The target was a DUF4258 domain-containing protein from an unclassified Methylobacterium.

Target sequence: MRITDGTHALDNLADRALERVWIERTVTEPEVAEPDPKHPERIRAYRSVPERDGRILRVVSVPTEGGVHIITAFLDRSRRRPREVAV

Starting antibody Fv, numbered sequentially along each chain: VH: EVQLVESGGGLVKPGGSLRLSCAASGFTFGIHIMHWVRQAPGKGLEWVSSISNYLNLRYYADSVKGRFTISRDNSGNSLFLQMNSLRVEDTAVYYCARHSVSPGDSEDSNDFINWGQGTLVTVSS VL: QSVLTQTPSASGTPGQRVTISCSGSRSIMEESSVYWFQQFPGAAPQLLIYRDDKRPSGVPARFSGSKSDTSASLAISGLRSEDEAHYYCAAWDGSTYGLVFGGGTKVTVL

Backbone model:
């Protein structure tokens, strides 16, 4: 999966207490993934971050041919358990 | 031009099976969300199933879970609905629909749904 | 039953403005885009409005969409006999991860 940053969402990650590997892991192996109901062309991908005591990272992306463009990423403040992904 | 053509409908007895197909052309098939939506005679539209443009995640209405399976063949530009354990209540015209996805495009052109013409499924003794 | 509720019918005379409502929960209306579809008898539905208020190319400007906290509306200004059809609202329901439709509104041109 090719990962690009069309909106510079991956800039200054350290200032935001985020790691690129967490974002990449979340979009390649999400625990939950769903279309964004407001912008259905976007995907909300969720994965727990063991490095942050299991806090949930949300990554919003737009699917591309062969990959995704990252729009935003942040730690979800109150989410404890993502909804299970059906395969 | 976007085209969606459904096939595989017909008459079947309760408990039987049918496999619906939707042939797609005029767009890059594998990046779009695809839907099955049905309409019973004289009734409104009812969502049946969707397959995500992301990791081919699949979603089903409660009324069809465990009986219907959505799938796609991206190399063959085809969407499928395997319908098992059919009931009289499944009688409907079944539509294939595309939910457009285009990264970076303007809002005015990116987010719309195209429909096929439908295929009739009749479940009757 | 549908999580989106539409009045079953609306009517007007040519030239009038007709408004169709679609009621839903606050969470759907705040968190989801609303779509409107037009369906003529014997035909497949066609997209009329997306993202609450956007018109696809080819849809006349006399069709307009709007949304509030608990409802969405489709307005048809300058009503014409060719607008006689069924109209359905739809939205992604983030709680069920599925598309939901309203029950439909039949518009009659008198």
């Amino acid at each position: 999966m090719r990962i690009t940053d069309g909106t510079h969402a991956l800039d200054n990650l350290a200032d935001r207490a985020l790691e690129r590997v967490w974002i990449e892991r979340t979009v390649t192996e999400p625990e939950v993934a769903e279309p964004d109901p407001k912008h259905p062309e976007r995907i909300r991908a969720y994965r727990s971050v063991p490095e942050r005591d299991g806090r949930i990272l949300r990554v919003v992306s737009v699917p591309t041919e062969g990959g995704v463009h990252i729009i935003t990423a942040f730690l979800d403040r109150s989410r404890r358990r993502p909804r299970e992904v059906a395969v | 031009e976007v085209q969606l053509v459904e096939s595989g409908g017909g008459l079947v007895k309760p408990g039987g099976s049918l496999r619906l197909s939707c042939a797609a052309s005029g767009f890059t098939f594998g990046i779009h969300i695809m839907h099955w939506v049905r309409q019973a005679p004289g009734k409104g539209l009812e969502w049946v199933s969707s397959i995500s443009n992301y990791l081919n995640l699949r979603y089903y209405a409660d009324s069809v879970k465990g009986r219907f399976t959505i799938s796609r063949d991206n190399s063959g530009n085809s969407l499928f609905l395997q319908m098992n354990s059919l009931r009289v209540e499944d009688t409907a015209v079944y539509y294939c629909a595309r939910h457009s996805v285009s990264p970076g495009d303007s809002e005015d052109s990116n987010d719309f749904i195209n429909w096929g013409q439908g295929t009739l499924v009749t479940v009757s003794s | 039953q549908s999580v989106l509720t539409q009045t079953p019918s609306a009517s007007g005379t040519p030239g009038q403005r007709v408004t169709i409502s679609c009621s839903g929960s606050r969470s759907i209306m705040e968190e989801s885009s609303v779509y409107w579809f037009q369906q003529f008898p014997g035909a497949a539905p066609q997209l009329l409005i997306y993202r609450d208020d956007k018109r696809p190319s080819g849809v006349p400007a006399r069709f307009s969409g709007s949304k509030s906290d608990t409802s969405a509306s489709l307005a048809i200004s300058g009503l014409r006999s060719e607008d006689e059809a069924h109209y359905y609202c739809a939205a992604w329901d983030g709680s069920t991860y599925g598309l939901v439709f309203g029950g439909g509104t039949k518009v009659t041109v008198l």

Nothing here was measured; every structure and every effect on binding is a prediction.

## Variant 1: VH 58 and 99

Swapping VH R58I in CDR-H2 and VH H99Q in CDR-H3 was predicted to weaken binding. The pair removed a positive charge and replaced an imidazole ring with a flexible amide. Neither this variant nor the starting Fv could be placed reliably on the target, so contacts offered no explanation. The starting Fv remained the template.

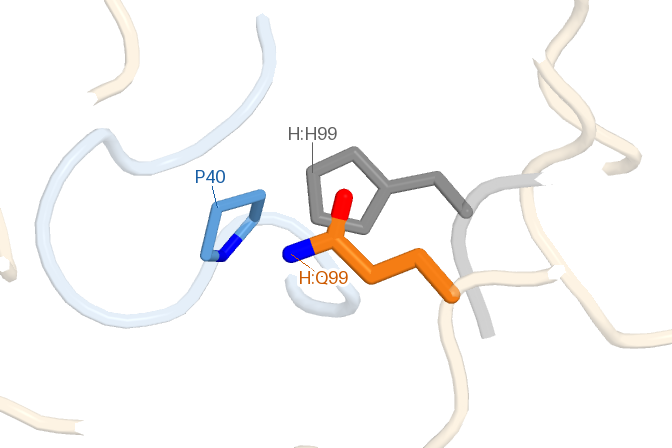
VH H99Q near target P40, with the old side chain gray, the new one orange and the target's residues blue. Each close-up shows one of several predicted models, with close polar atoms joined by dashes; the text follows the consensus of the predictions, so the two can differ.

## Variant 2: VL 33 and 97

With VL S33P in CDR-L1 and VL Y97H in CDR-L3, predicted affinity decreased. Proline restricts the backbone and removes its amide hydrogen, while histidine is smaller than tyrosine. The binding geometry stayed uncertain, leaving the cause open, and both swaps were dropped.

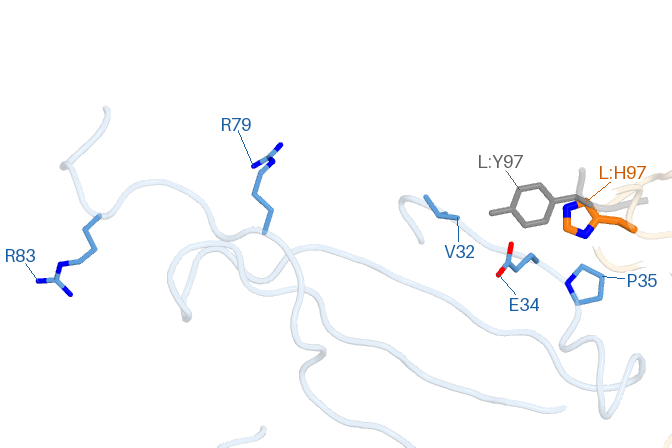
VL Y97H with target E34, P35 and R83.

## Variant 3: VH 54 and 103, VL 94

VH Y54K, VH P103I and VL G94Y made the Fv less likely to bind, by the model. CDR-H2 traded an aromatic ring for a charge, CDR-H3 lost a rigid proline and CDR-L3 gained bulk. No dependable complex emerged to show which mattered, and the template stayed.

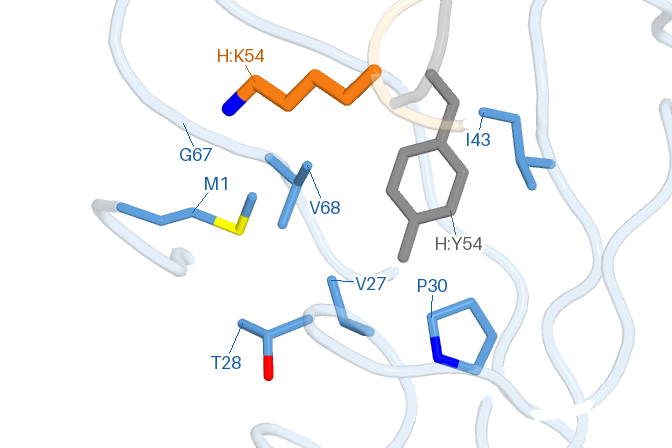
VH Y54K among target M1, V27, P30, I43 and V68.

## Variant 4: VL 94 and 95

VL G94L and VL S95R left predicted affinity about the same. Putting hydrophobic bulk and a positive charge in place of two small CDR-L3 residues still gave no well-defined interface. Neither swap was kept.

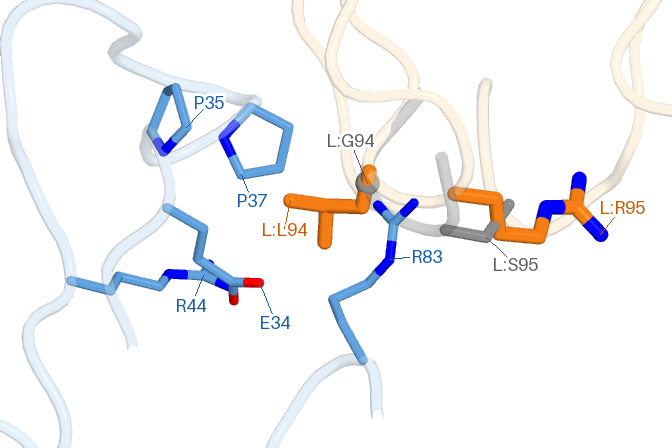
VL G94L and S95R with target E34, P35, P37, R44 and R83.

## Variant 5: VH 99 and 100, VL 97

The Fv carrying VH H99Q, VH S100P and VL Y97N was predicted to bind more tightly. A credible complex appeared for the first time. In CDR-H3, VH Q99 rested against target P40 and VH P100 grazed target E41, while VL N97 hydrogen-bonded to target E34.

An amide is a good donor to a carboxylate, and proline may have steadied CDR-H3. VH H99Q had also been part of the loss in variant 1, and no single swap could be credited. All three entered the template.

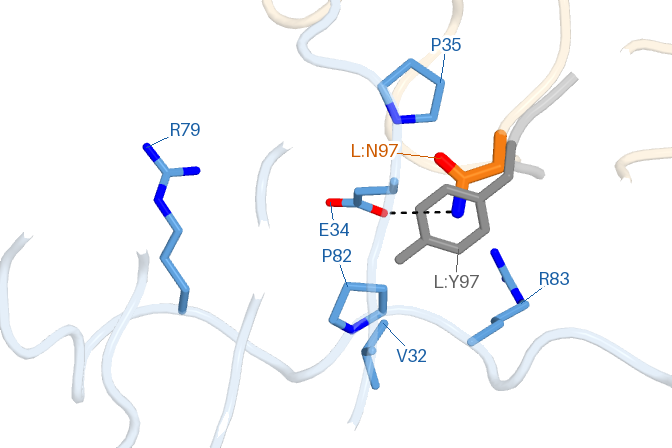
VL Y97N with target E34, P35 and R83.

## Variant 6: VH 33

Predicted affinity increased with VH I33L alone. Isoleucine at this CDR-H1 position had only brushed target P40 and E41, whereas leucine packed against P40. VH Q99 also gained contact with target E41, and VL W92 with target P40. The two side chains are the same size, so moving the branch away from the backbone probably improved the fit around the proline ring. The swap was kept.

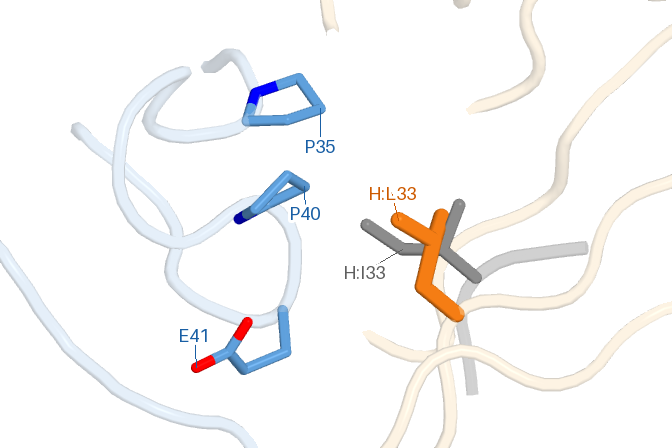
VH I33L beside target P35, P40 and E41.

## Variant 7: VH 101, VL 99

Together, VH V101L and VL L99W were predicted to strengthen binding. VL L99 in CDR-L3 had made no consistent contact, but the larger tryptophan reached target P40, and aromatic faces suit proline rings. VH V101 had packed against target E41; leucine only skimmed it and target V62, while VH Q99 gained a hydrogen bond to that glutamate. Either fuller cover for the proline or a polar partner for the acid could explain the gain. Both swaps were carried forward.

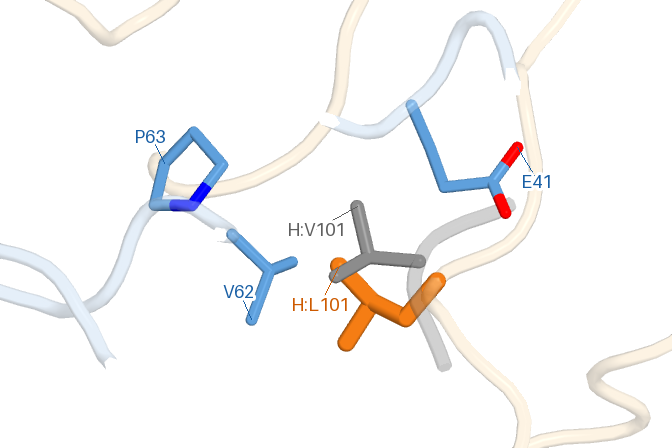
VH V101L near target E41, V62 and P63.

## Variant 8: VL 35 and 97

Predicted affinity decreased sharply with VL Y35R and VL N97V. The arginine lay against target P40, which tyrosine had only grazed. Valine, unable to hydrogen-bond through its side chain, met target R83 instead of E34 and P35.

Elsewhere, VH Q99 lost its bond to target E41, VL W92 left target P40, and VH D111 came close to the like charge of target E41. This wider disturbance probably outweighed the new packing. The template was unchanged.

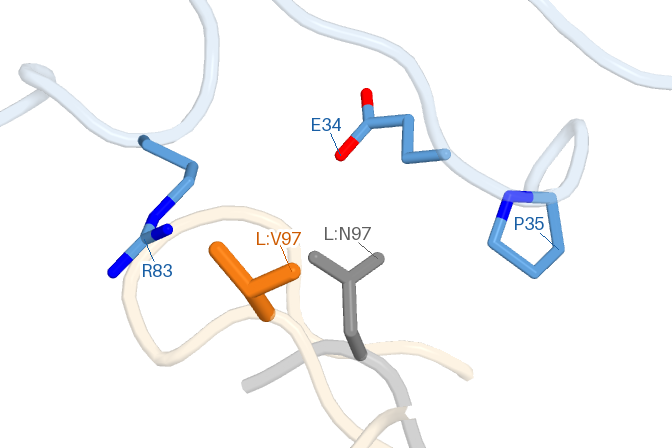
VL N97V with target E34, P35 and R83.

## Variant 9: VH 33 and 101

VH L33K with VH L101M was far less likely to bind, by the model. The Fv no longer had a reliable placement. VH L33 had covered target P40, a nonpolar surface likely to suit a charged lysine poorly, though the methionine may also have contributed. Both swaps were discarded.

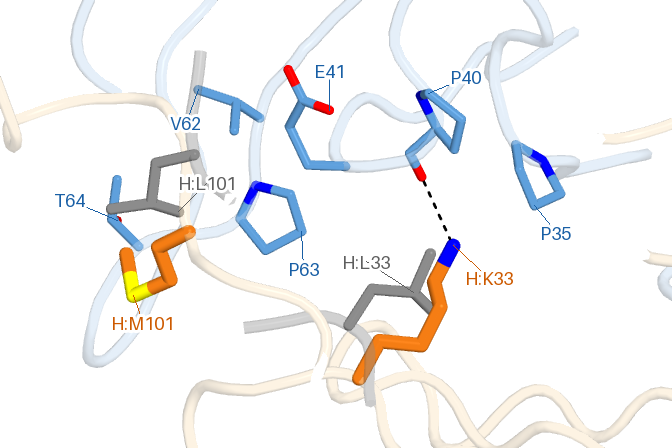
VH L33K and L101M with target P40, E41, V62 and P63.

## Variant 10: VH 33 and 54, VL 32

The combination of VH L33V, VH Y54W and VL S32R was predicted to weaken binding greatly. In the template, VH Y54 sat among target M1, P30, A33, I43 and V68 and hydrogen-bonded to the target V27 backbone. VH L33 met target P40, and VL S32 met target P37.

Tryptophan lacks the hydroxyl, valine has less reach and arginine needs more room. Any of these could have hurt, but the new complex was too uncertain to tell. None was kept.

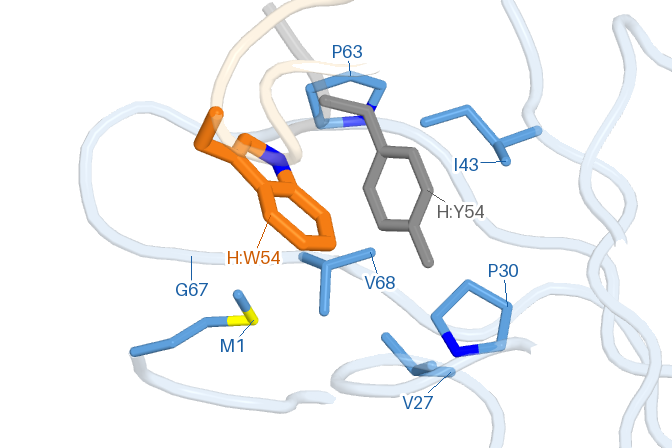
VH Y54W among target M1, V27, P30, I43 and V68.

## Variant 11: VH 101, VL 32

With VH L101M and VL S32Q, the Fv was predicted to bind much more weakly. Again no trustworthy interface remained. Glutamine may have been too large for serine's place against target P37, or flexible methionine a poor substitute for leucine near target E41 and V62. The template stood.

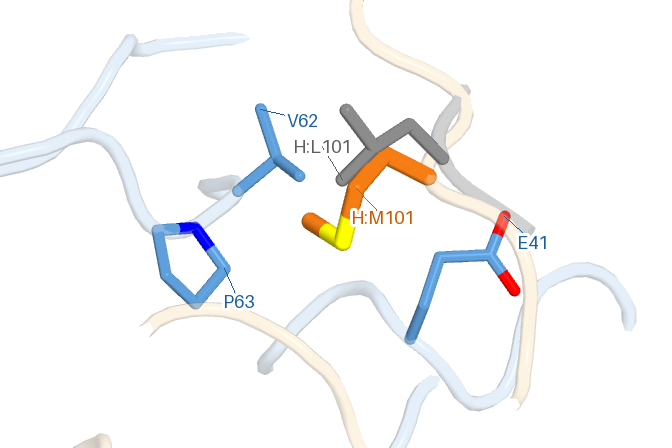
VH L101M near target E41, V62 and P63.

## Variant 12: VH 53 and 111

VH N53S and VH D111Y increased predicted affinity. The CDR-H3 aspartate had lacked a steady contact, whereas tyrosine both lay against target E41 and hydrogen-bonded to it. Replacing an acid with a neutral donor plausibly suited that glutamate.

The serine gave up asparagine's light contacts with target P63 and T64. Meanwhile, VH Y54 exchanged target A33 for P63, VH L101 settled against target V62, and VH T28 gained a hydrogen bond to target E65. Both swaps joined the template, their separate contributions unknown.

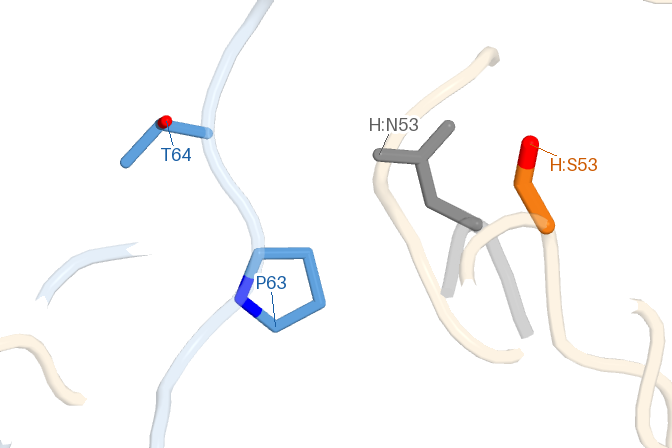
VH N53S near target P63 and T64.

## Variant 13: VH 57 and 103, VL 32

A large decrease in predicted affinity followed VH L57I, VH P103I and VL S32W. VH residue 57 moved from target A33 and I43 to V85. VH I103 met target G6 and H69 and used its backbone to hydrogen-bond to target R42, while VL W32 stayed on target P37.

However, VH Y54 lost its bond to the target V27 backbone, and VH S102 lost both bonding and packing with target E41. The new contacts apparently did not repay these losses, and the swaps were dropped.

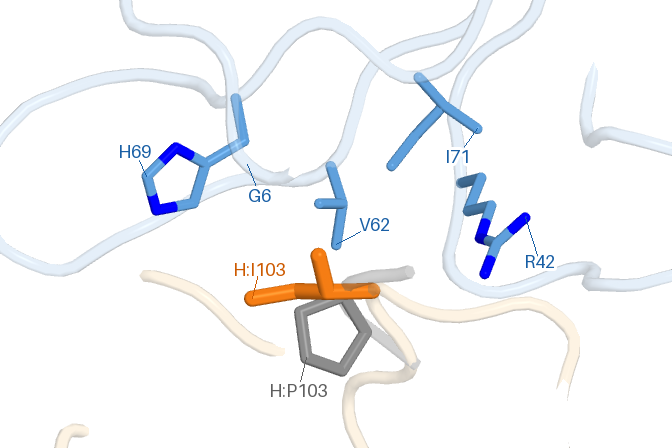
VH P103I with target G6, R42, V62, H69 and I71.

## Variant 14: VH 52 and 103

By the model, VH S52T and VH P103Y made the Fv more likely to bind. Threonine, one methyl larger, reached target I43 where serine had made no lasting contact. Proline had only skirted target T7, V62 and I71; tyrosine spread across target V62, T64 and H69 and hydrogen-bonded to the target P63 backbone. Each swap seemed to fill unused space against the target's strands, and they were adopted together.

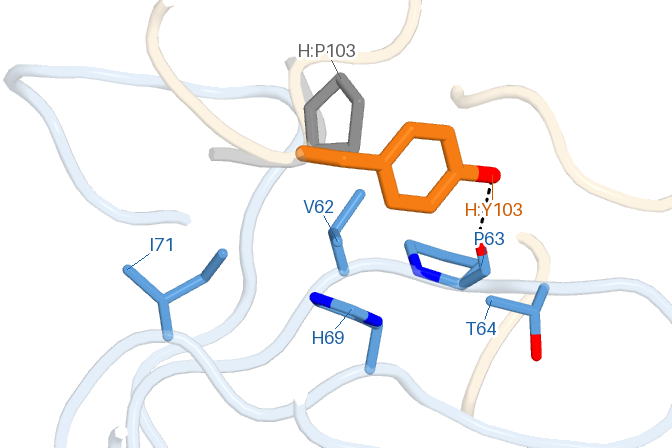
VH P103Y with target V62, P63, T64 and H69.

## Variant 15: VH 99 and 100

The variant with VH Q99N and VH P100R was predicted to bind more weakly. Asparagine, one methylene shorter, lost glutamine's hydrogen bond to target E41, and VH S102 and Y111 lost theirs too. Despite its opposite charge, arginine only grazed that glutamate, as proline had. Reach and loop shape probably mattered more than charge here. Neither swap was retained.

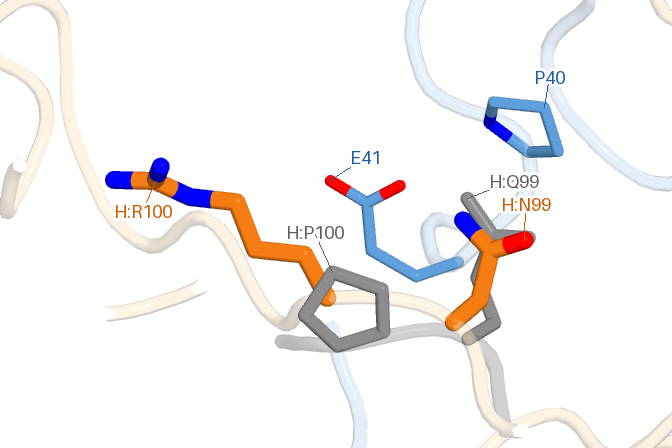
VH Q99N and P100R beside target P40 and E41.

## Variant 16: VH 57, 101 and 103

VH L57F, VH L101M and VH Y103F were predicted to weaken binding severely. VH F57 still met target A33, and VH M101 packed against target P63, which leucine had touched lightly. VH F103 kept the ring contacts but, lacking a hydroxyl, lost the bond to the target P63 backbone. That loss may have contributed, though the contacts did not clearly explain so large a drop. The template was kept.

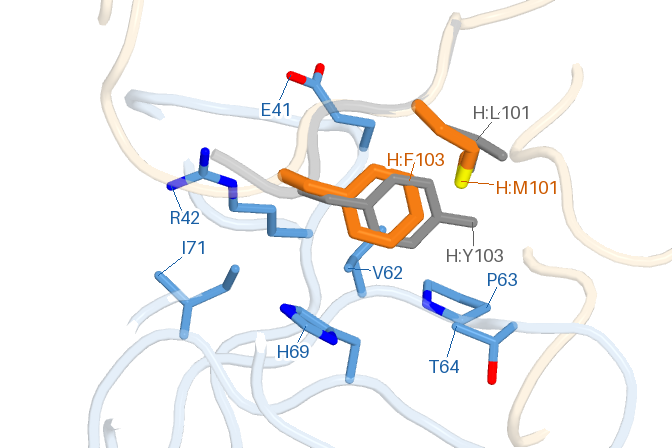
VH Y103F and L101M with target V62, P63, T64 and H69.

## What the target wants

Variant 14 was the best design, predicted to bind far more tightly than the start and with a confidently modelled interface. It carried VH I33L, S52T, N53S, H99Q, S100P, V101L, P103Y and D111Y, plus VL Y97N and L99W.

Final sequence: VH: EVQLVESGGGLVKPGGSLRLSCAASGFTFGIHLMHWVRQAPGKGLEWVSSITSYLNLRYYADSVKGRFTISRDNSGNSLFLQMNSLRVEDTAVYYCARQPLSYGDSEDSNYFINWGQGTLVTVSS VL: QSVLTQTPSASGTPGQRVTISCSGSRSIMEESSVYWFQQFPGAAPQLLIYRDDKRPSGVPARFSGSKSDTSASLAISGLRSEDEAHYYCAAWDGSTNGWVFGGGTKVTVL

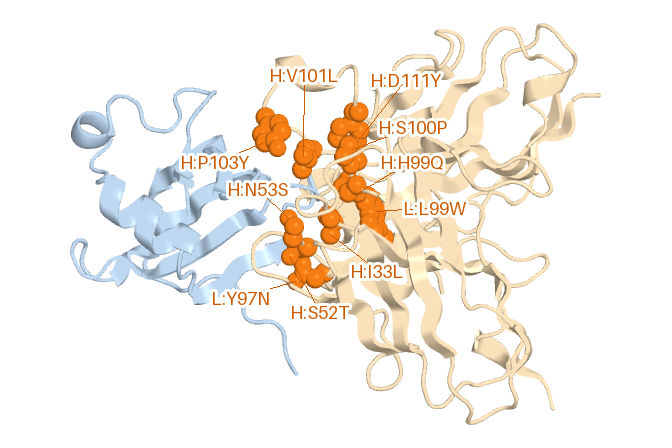
The final complex, with the target pale blue, the binder pale orange and side chains that differ from the start as orange spheres.

The predictions favored enclosing the target's P37 to R42 loop. Target P40 took nonpolar and aromatic cover from VH L33 and VL Y35, W92 and W99. Target E41 took neutral hydrogen-bond donors with enough reach: VH Q99, S102 and Y111. Small serines at VL 32 and 33 fitted against target P37 and K38, and the amide of VL N97 paired with target E34.

Against the target's strands, the model favored tyrosines at VH 54 and 103, each combining ring packing with a hydrogen bond to the target backbone. VH T52 and L57 added modest nonpolar contacts with target I43 and A33.

The predictions disfavored variants that broke the bonds to target E41, replaced either of those tyrosines, enlarged VL S32, put lysine or valine at VH 33, or put methionine at VH 101. Each of these changes came with other swaps, so they are patterns to avoid whose individual costs remain unknown.